# Interface changes in a minibinder against Cupin

A loop proline, with small residues beside it and acidic side chains around it, marked the site on Cupin addressed by a 90-residue minibinder.

Target sequence: MSDTGDPESVVKRGDDVDYEPVDAAEGLSKGVLLDESDGAPNFAMRRFELAPGAAVPRHTNAVEHEQYVLAGEYVVGIGDEERTVSPGDALLIPAGVEHWYRNEGDEPGAFICAVPNGDDTIELVE

Starting binder: NREENLKEFERIMEIFKRFLKRYRKKADPKALKLISRMEKAAEKEDFEEFKKIIEDIEEAKKSAPNKTRRFYEQMMFQARKLIRLNELLQ

The two are predicted to dock like this:
Amino acid sequence: MSDTGDPESVVKRGDDVDYEPVDAAEGLSKGVLLDESDGAPNFAMRRFELAPGAAVPRHTNAVEHEQYVLAGEYVVGIGDEERTVSPGDALLIPAGVEHWYRNEGDEPGAFICAVPNGDDTIELVE
Amino acid sequence: NREENLKEFERIMEIFKRFLKRYRKKADPKALKLISRMEKAAEKEDFEEFKKIIEDIEEAKKSAPNKTRRFYEQMMFQARKLIRLNELLQ
């Protein structure tokens, strides 16, 4: 039995992460890796999977999102620009900037997403 | 509308067939059976069989490890989308 002292450390096993569909985006699922409930006071780390053929509609977020691509090759629209991303790429989506995703590949897209704790209001754009 | 639905149907069907082919090598025996049934149904465009396979996938998902569950969800997403597009094209 090891004593890690203060503050508590956390290691979560990948196979124990539960994924939930994202209501506004068919084919996108979200797994929360670490957040405030684990003792992380500043930001949350999530992993998203984007099914083959899925498209996430245009939306904005109240806070910035920082992403790191883990798997797949898919298209991201950010503001007026559209880019194909692949594993190893990093993205910054500033607060209030319109963005969307489209996975036209035959394997899942996957990315880590870090967001500040607090209000992460999502606004769909018509 | 009909033209857009047909383009989307063809796009998703192509993606679906490639997805199934890519992941059959990683699938456990139960998943492999479901993949094979779905491949046959997709080739025949047998969407009543799609519905039956989706029911069997939902059952298989209940006892599957997390990675396999996510694979099953992705299969069902694509299959359900194809069912809906086929209905719009009728």

All structures and shifts in binding were predicted computationally, and none was confirmed by measurement.

Binder helices 1 and 4 met around this proline, target Pro52. Each candidate carried changes to the binder and was compared with the parent sequence, meaning the best design up to that point.

## Met77 and Lys80

The first candidate had methionine in place of Phe77 and lysine in place of Arg80. Phe77 had covered target Glu26, Gly27, Ala51, Gly53 and Ala54, whereas Arg80 had no lasting contact. The changes greatly decreased predicted affinity. No reliable binding geometry emerged, possibly because a flexible chain replaced a flat ring.

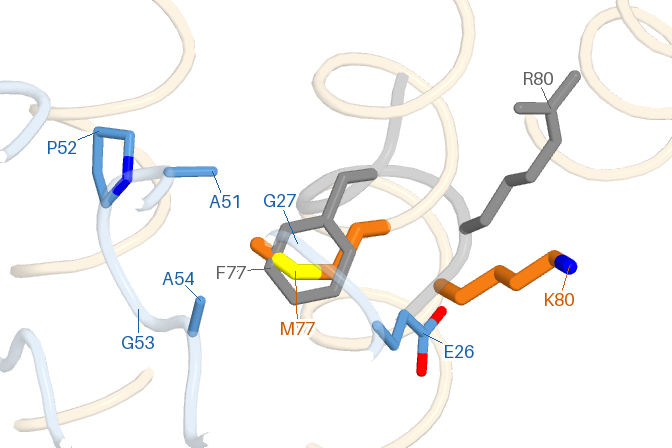
Met77 and Lys80 near target Glu26, Gly27 and Ala51 to Ala54, with old side chains gray, new ones orange and target residues blue. In every panel, a dashed line is a polar contact in that particular model; the text follows the consensus of the predictions, so the two can differ.

## Ser66 and Tyr74

Serine stood in place of Asn66, which had hydrogen-bonded to the backbone of target Asp15 and Val17. Tyrosine stood in place of Gln74, which had hydrogen-bonded to target Glu49 and touched Ala51, Pro52 and Pro108. Binding was expected to be about unchanged, and the parent sequence was kept. Tyr74 preserved the glutamine's contacts, while Ser66 only grazed Asp15. New hydrogen bonds from binder Arg18 and Gln78 to the target backbone may have compensated.

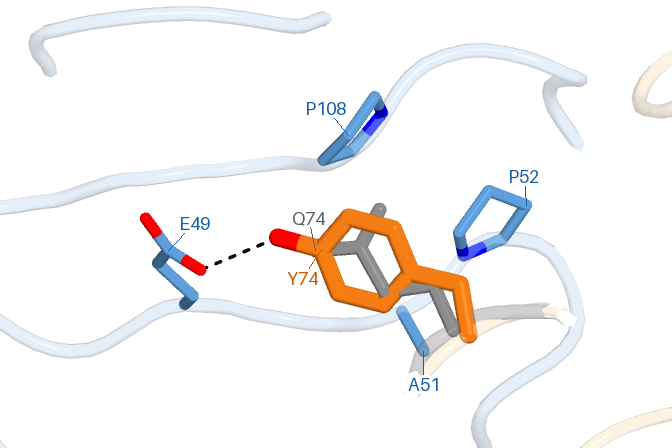
Tyrosine in place of Gln74, near target Glu49, Ala51, Pro52 and Pro108.

## Tyr18 and Lys84

Tyrosine in place of Arg18 and lysine in place of Arg84 altered the salt-bridge partners of target Asp106 and Glu26, respectively. With these changes, the modelled association seemed to deteriorate. The new contacts were uncertain, but poorer charge pairing was a plausible cause.

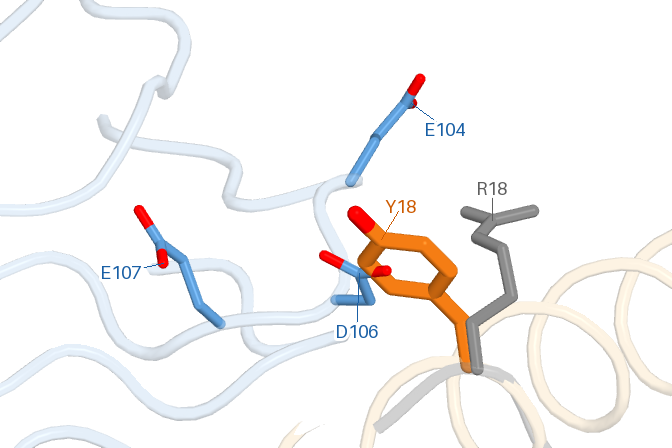
Tyr18, overlaid on the parent's pose, near target Glu104, Asp106 and Glu107.

## Leu12 and Asp78

This candidate carried leucine in place of Ile12, which had touched target Gly53, and aspartate in place of Gln78, which had rested on target Pro52. Predicted binding was far worse, with no dependable placement. A carboxylate may have been ill suited to a nonpolar ring in acidic surroundings.

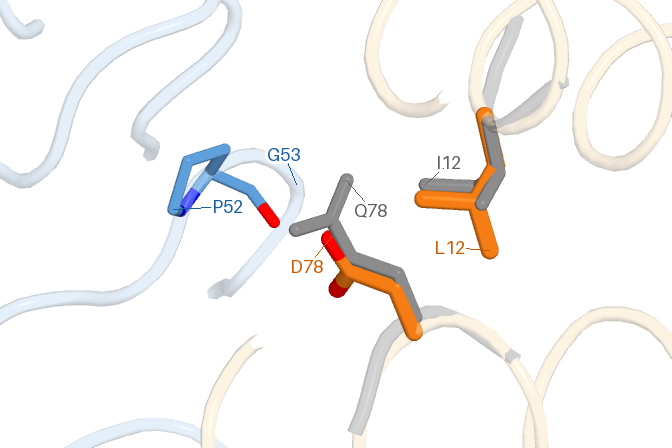
Leu12 and Asp78, overlaid on the parent's pose, near target Pro52 and Gly53.

## Asn70 and Leu77

Asparagine in place of Arg70 accompanied leucine in place of Phe77, the ring over the target's glycines and alanines. Arg70 had lain against target Tyr19 and paired with Glu49, close to the like-charged Arg47. The complex was predicted to form far less readily. Its geometry was unresolved, and losing either the salt bridge or the ring could have been responsible.

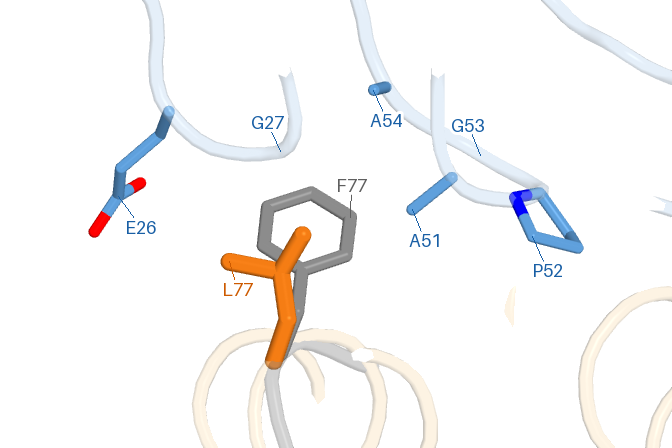
Leu77, overlaid on the parent's pose, near target Glu26, Gly27 and Ala51 to Ala54.

## Asn22 and Lys70

Asparagine stood in place of Arg22, which had paired with target Asp106 and touched Glu107, and lysine in place of Arg70, the partner of target Glu49. The changes sharply decreased computed affinity and left no trustworthy pose. Asparagine's missing charge or lysine's narrower hydrogen-bonding options may have mattered.

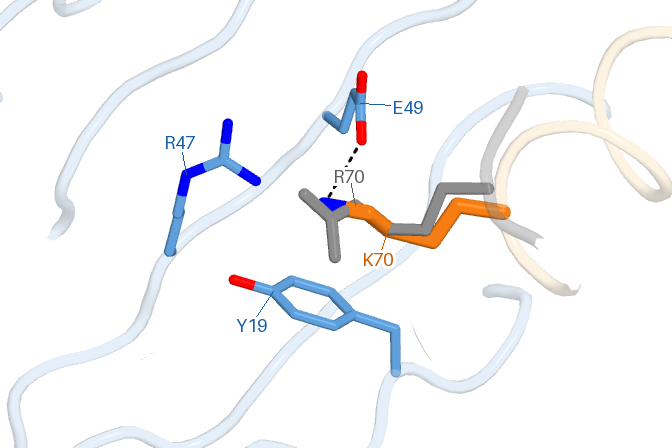
Lysine in place of Arg70, near target Tyr19, Arg47 and Glu49.

## Lys18 and Met66

Lysine in place of Arg18 and methionine in place of Asn66 altered the residues that had engaged target Asp106 and the backbone of Asp15 and Val17. Binding was expected to weaken greatly. The binder could not be placed reliably, perhaps partly because methionine lacks the hydrogen-bonding amide.

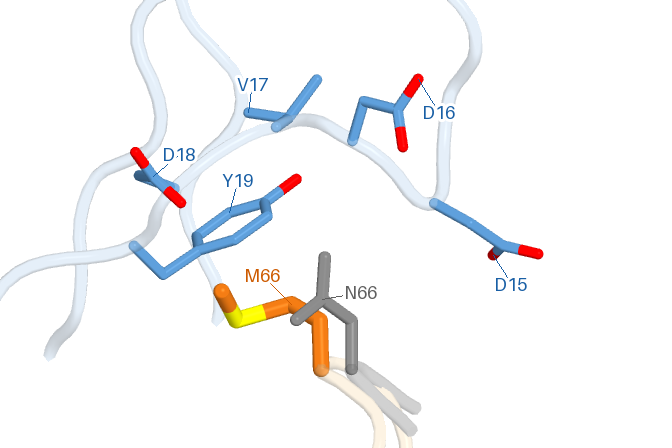
Methionine in place of Asn66, near target Asp15 to Tyr19.

## Phe23 and Tyr74

Phenylalanine in place of Tyr23, which had no stable target contact, joined tyrosine in place of Gln74, a hydrogen-bond partner of target Glu49. With this pair, the predicted association deteriorated severely, and no clear pose remained. Tyr74 had been tolerated alongside Ser66, which cast suspicion on Phe23 or the combination, but the contacts offered no explanation.

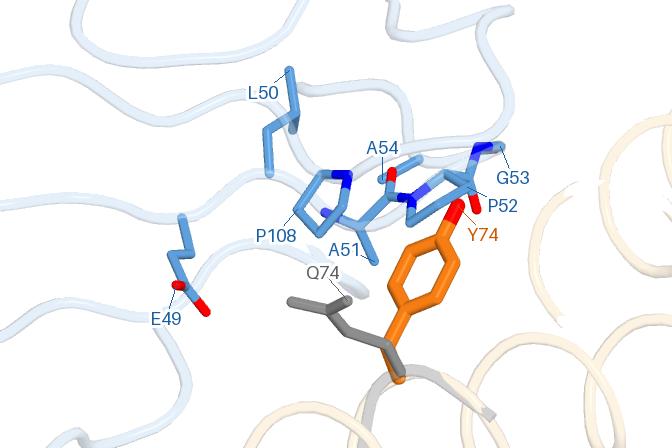
Tyr74, overlaid on the parent's pose, near target Glu49 to Ala54 and Pro108.

## Lys18 and Asp66

Lysine again stood in place of Arg18, a partner of target Asp106, now with aspartate in place of Asn66, which had bonded to the target backbone. Modelled binding was far worse and its geometry uncertain. Aspartate may have been repelled by the acidic stretch around target Asp15, although Lys18 could also have contributed.

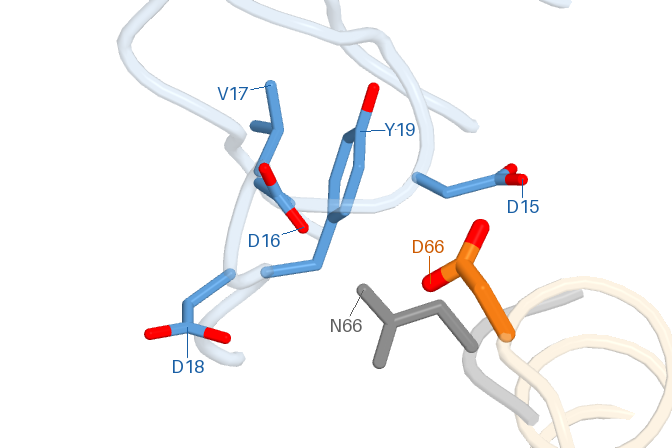
Asp66, overlaid on the parent's pose, near target Asp15 to Tyr19.

## Met74 and Met78

Methionine was introduced in place of both Gln74 and Gln78. Both glutamines had touched target Pro52, and Gln74 had also reached Glu49, Ala51 and Pro108. The complex was predicted to form far more readily, and this candidate became the parent sequence. Met74 lay against Glu49, Ala51 and Pro108 without the former hydrogen bond, while Met78 covered Pro52. Flexible nonpolar chains probably suited this alanine and proline surface better than amides, which are costly to strip of water. Neither change was tested alone.

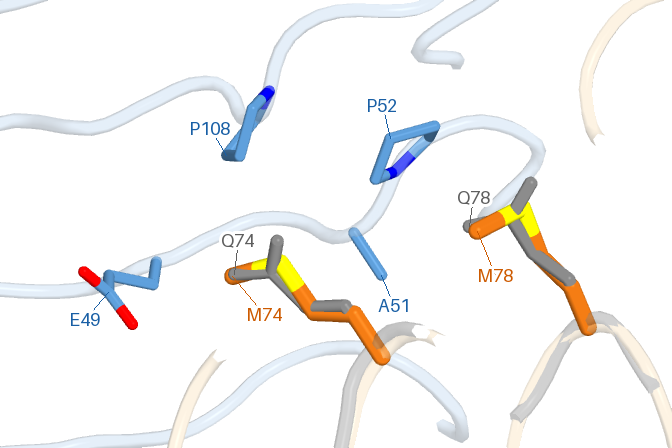
Met74 and Met78 near target Glu49, Ala51, Pro52 and Pro108.

## Val74 and Ala77

Valine in place of Met74 and alanine in place of Phe77 shortened two side chains that had met at target Ala51. The changes greatly decreased predicted affinity. No convincing pose was found, plausibly because the shorter residues could not reach the target surface.

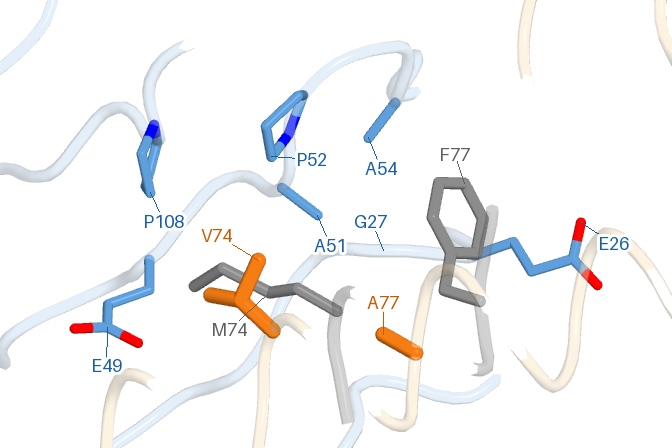
Val74 and Ala77 near target Glu26, Glu49, Ala51 and Pro108.

## Lys18 and Met77

This candidate combined lysine in place of Arg18, which had paired with target Asp106, and methionine in place of Phe77, which had spanned the target's Gly27 and Gly53 segments. Binding was expected to weaken. Lys18 touched Asp106 without a salt bridge, Met77 reached only Glu26 and Gly27, and binder Lys81 lost a hydrogen bond to the Gly53 backbone. Both replacements appeared to be incomplete substitutes.

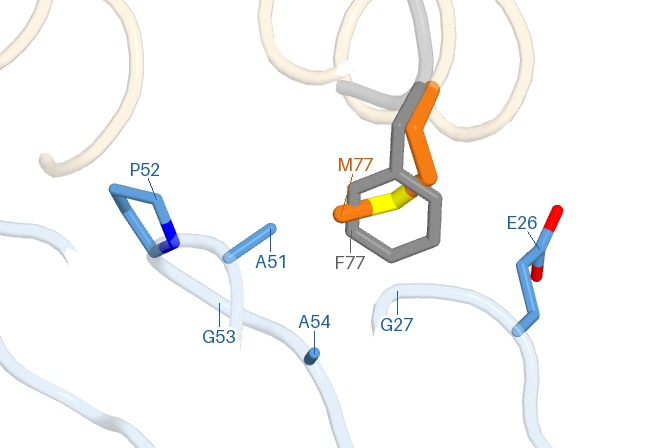
Methionine in place of Phe77, near target Glu26, Gly27 and Ala51 to Ala54.

## Ile74 and Met84

Isoleucine stood in place of Met74, which had contacted target Glu49, Ala51 and Pro108, and methionine in place of Arg84, the partner of target Glu26. With these changes, the computed association seemed to deteriorate. Ile74 traded Glu49 for Pro52, binder Arg70 lost its packing against Glu49, and Met84 made no persistent contact. The missing Glu26 salt bridge or the branched isoleucine could have explained the decline.

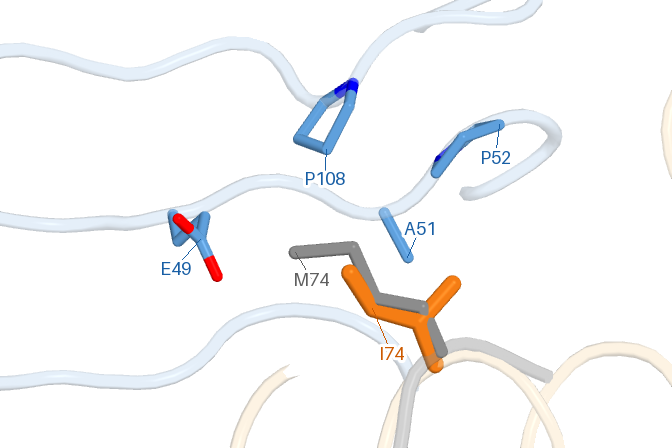
Isoleucine in place of Met74, near target Glu49, Ala51, Pro52 and Pro108.

## Met12 and Tyr71

Methionine in place of Ile12, which had rested on target Gly53, came with tyrosine in place of Phe71, which had no consistent target contact. Predicted binding was better, and both changes entered the parent sequence. Met12 still touched Gly53, and Tyr71 gained no lasting partner, so the contacts did not explain the improvement.

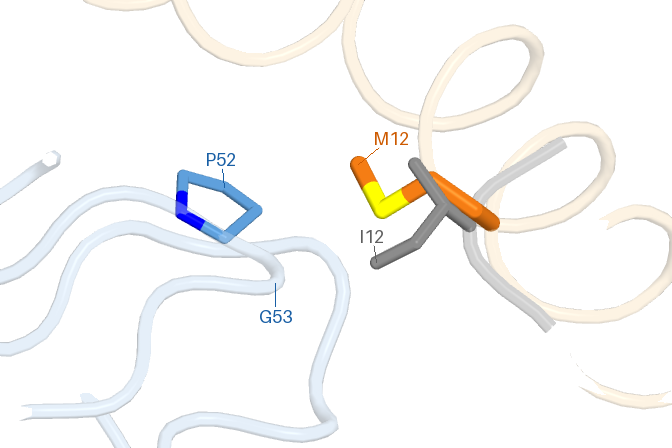
Methionine in place of Ile12, near target Pro52 and Gly53.

## Val19 and Asp22

Valine stood in place of binder Phe19, which had touched target Pro52, and aspartate in place of Arg22, by then paired with target Asp106 and Glu107. The modelled complex formed far less readily. Neither new residue held a target contact, and those of binder Met12, Arg18 and Asn66 shifted. Charge reversal beside the acidic loop and reduced cover of Pro52 were both plausible causes.

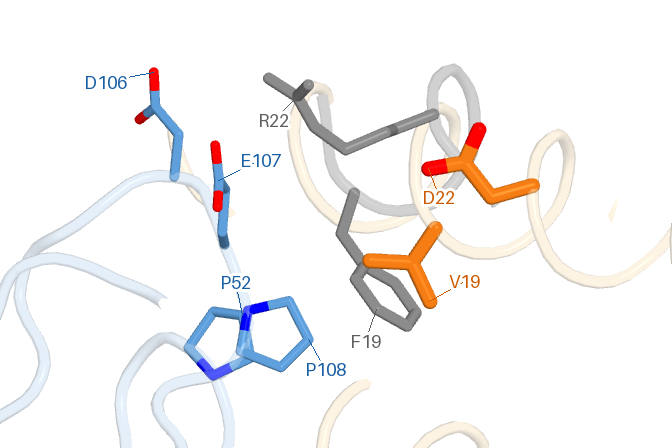
Val19 and Asp22 near target Pro52, Asp106, Glu107 and Pro108.

## Leu11 and Glu12

Leucine in place of Arg11, by then only brushing target Glu104, accompanied glutamate in place of Met12, which had lain on target Gly53. The changes decreased predicted affinity. Leu11 had no stable partner and Glu12 scarcely reached Gly53. Looser packing or a more negative binder facing an acidic site may have been responsible.

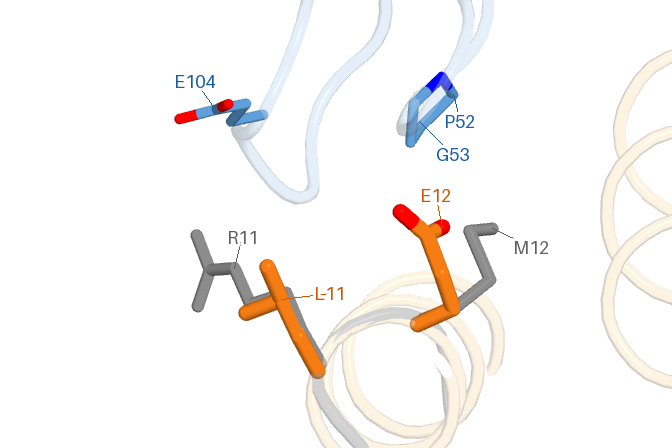
Leu11 and Glu12 near target Pro52, Gly53 and Glu104.

## Met77 and Lys84

Methionine in place of Phe77 and lysine in place of Arg84 altered two neighbors of target Glu26, one packed against it and one salt-bridged. Binding was expected to weaken greatly. Met77 again reached only Glu26 and Gly27, Lys84 held no contact, and binder Lys81 lost its bond to target Gly53. New packing by binder Ile15 and Tyr71 apparently did not compensate.

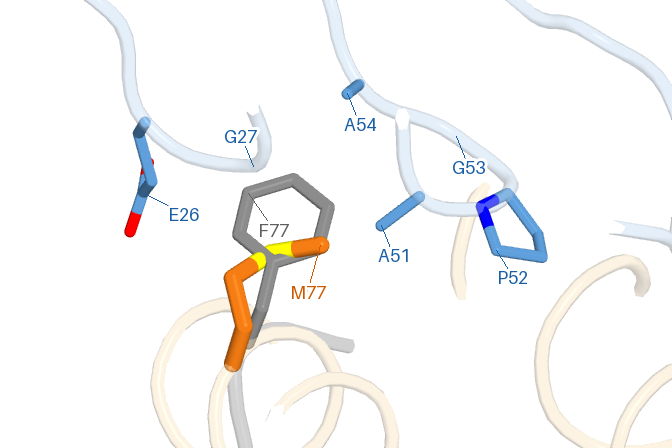
Methionine in place of Phe77, near target Glu26, Gly27 and Ala51 to Ala54.

## The resulting design and the target's preferences

The best design carried Met12, Tyr71, Met74 and Met78. It was predicted to bind far better than the starting binder, with a confidently modelled interface.

Final binder: NREENLKEFERMMEIFKRFLKRYRKKADPKALKLISRMEKAAEKEDFEEFKKIIEDIEEAKKSAPNKTRRYYEMMMFMARKLIRLNELLQ

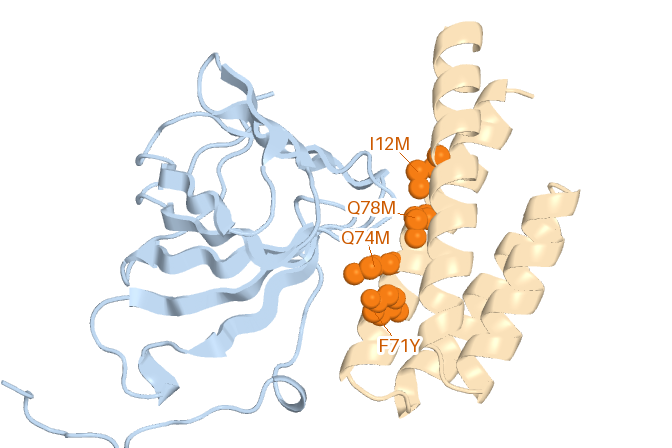
The final complex, with the target pale blue, the binder pale orange and side chains that differ from the start as orange spheres.

The predictions favored a nonpolar center around target Pro52. On the binder, this meant long, flexible methionines at 74 and 78, support from Met12, Ile15 and Phe19, and an aromatic ring at 77 spanning the target's glycines and alanines. At the rim, they favored binder arginines at 18 and 22 facing the target's Asp106 loop, at 70 facing Glu49 and at 84 facing Glu26, with binder Asn66 and Lys81 hydrogen-bonding to the target backbone.

Candidates fared worse in the predictions when they replaced Phe77, exchanged these arginines even for lysine, or carried an acidic residue at 12, 22, 66 or 78. Because every change came paired with another, these were patterns to avoid rather than isolated effects.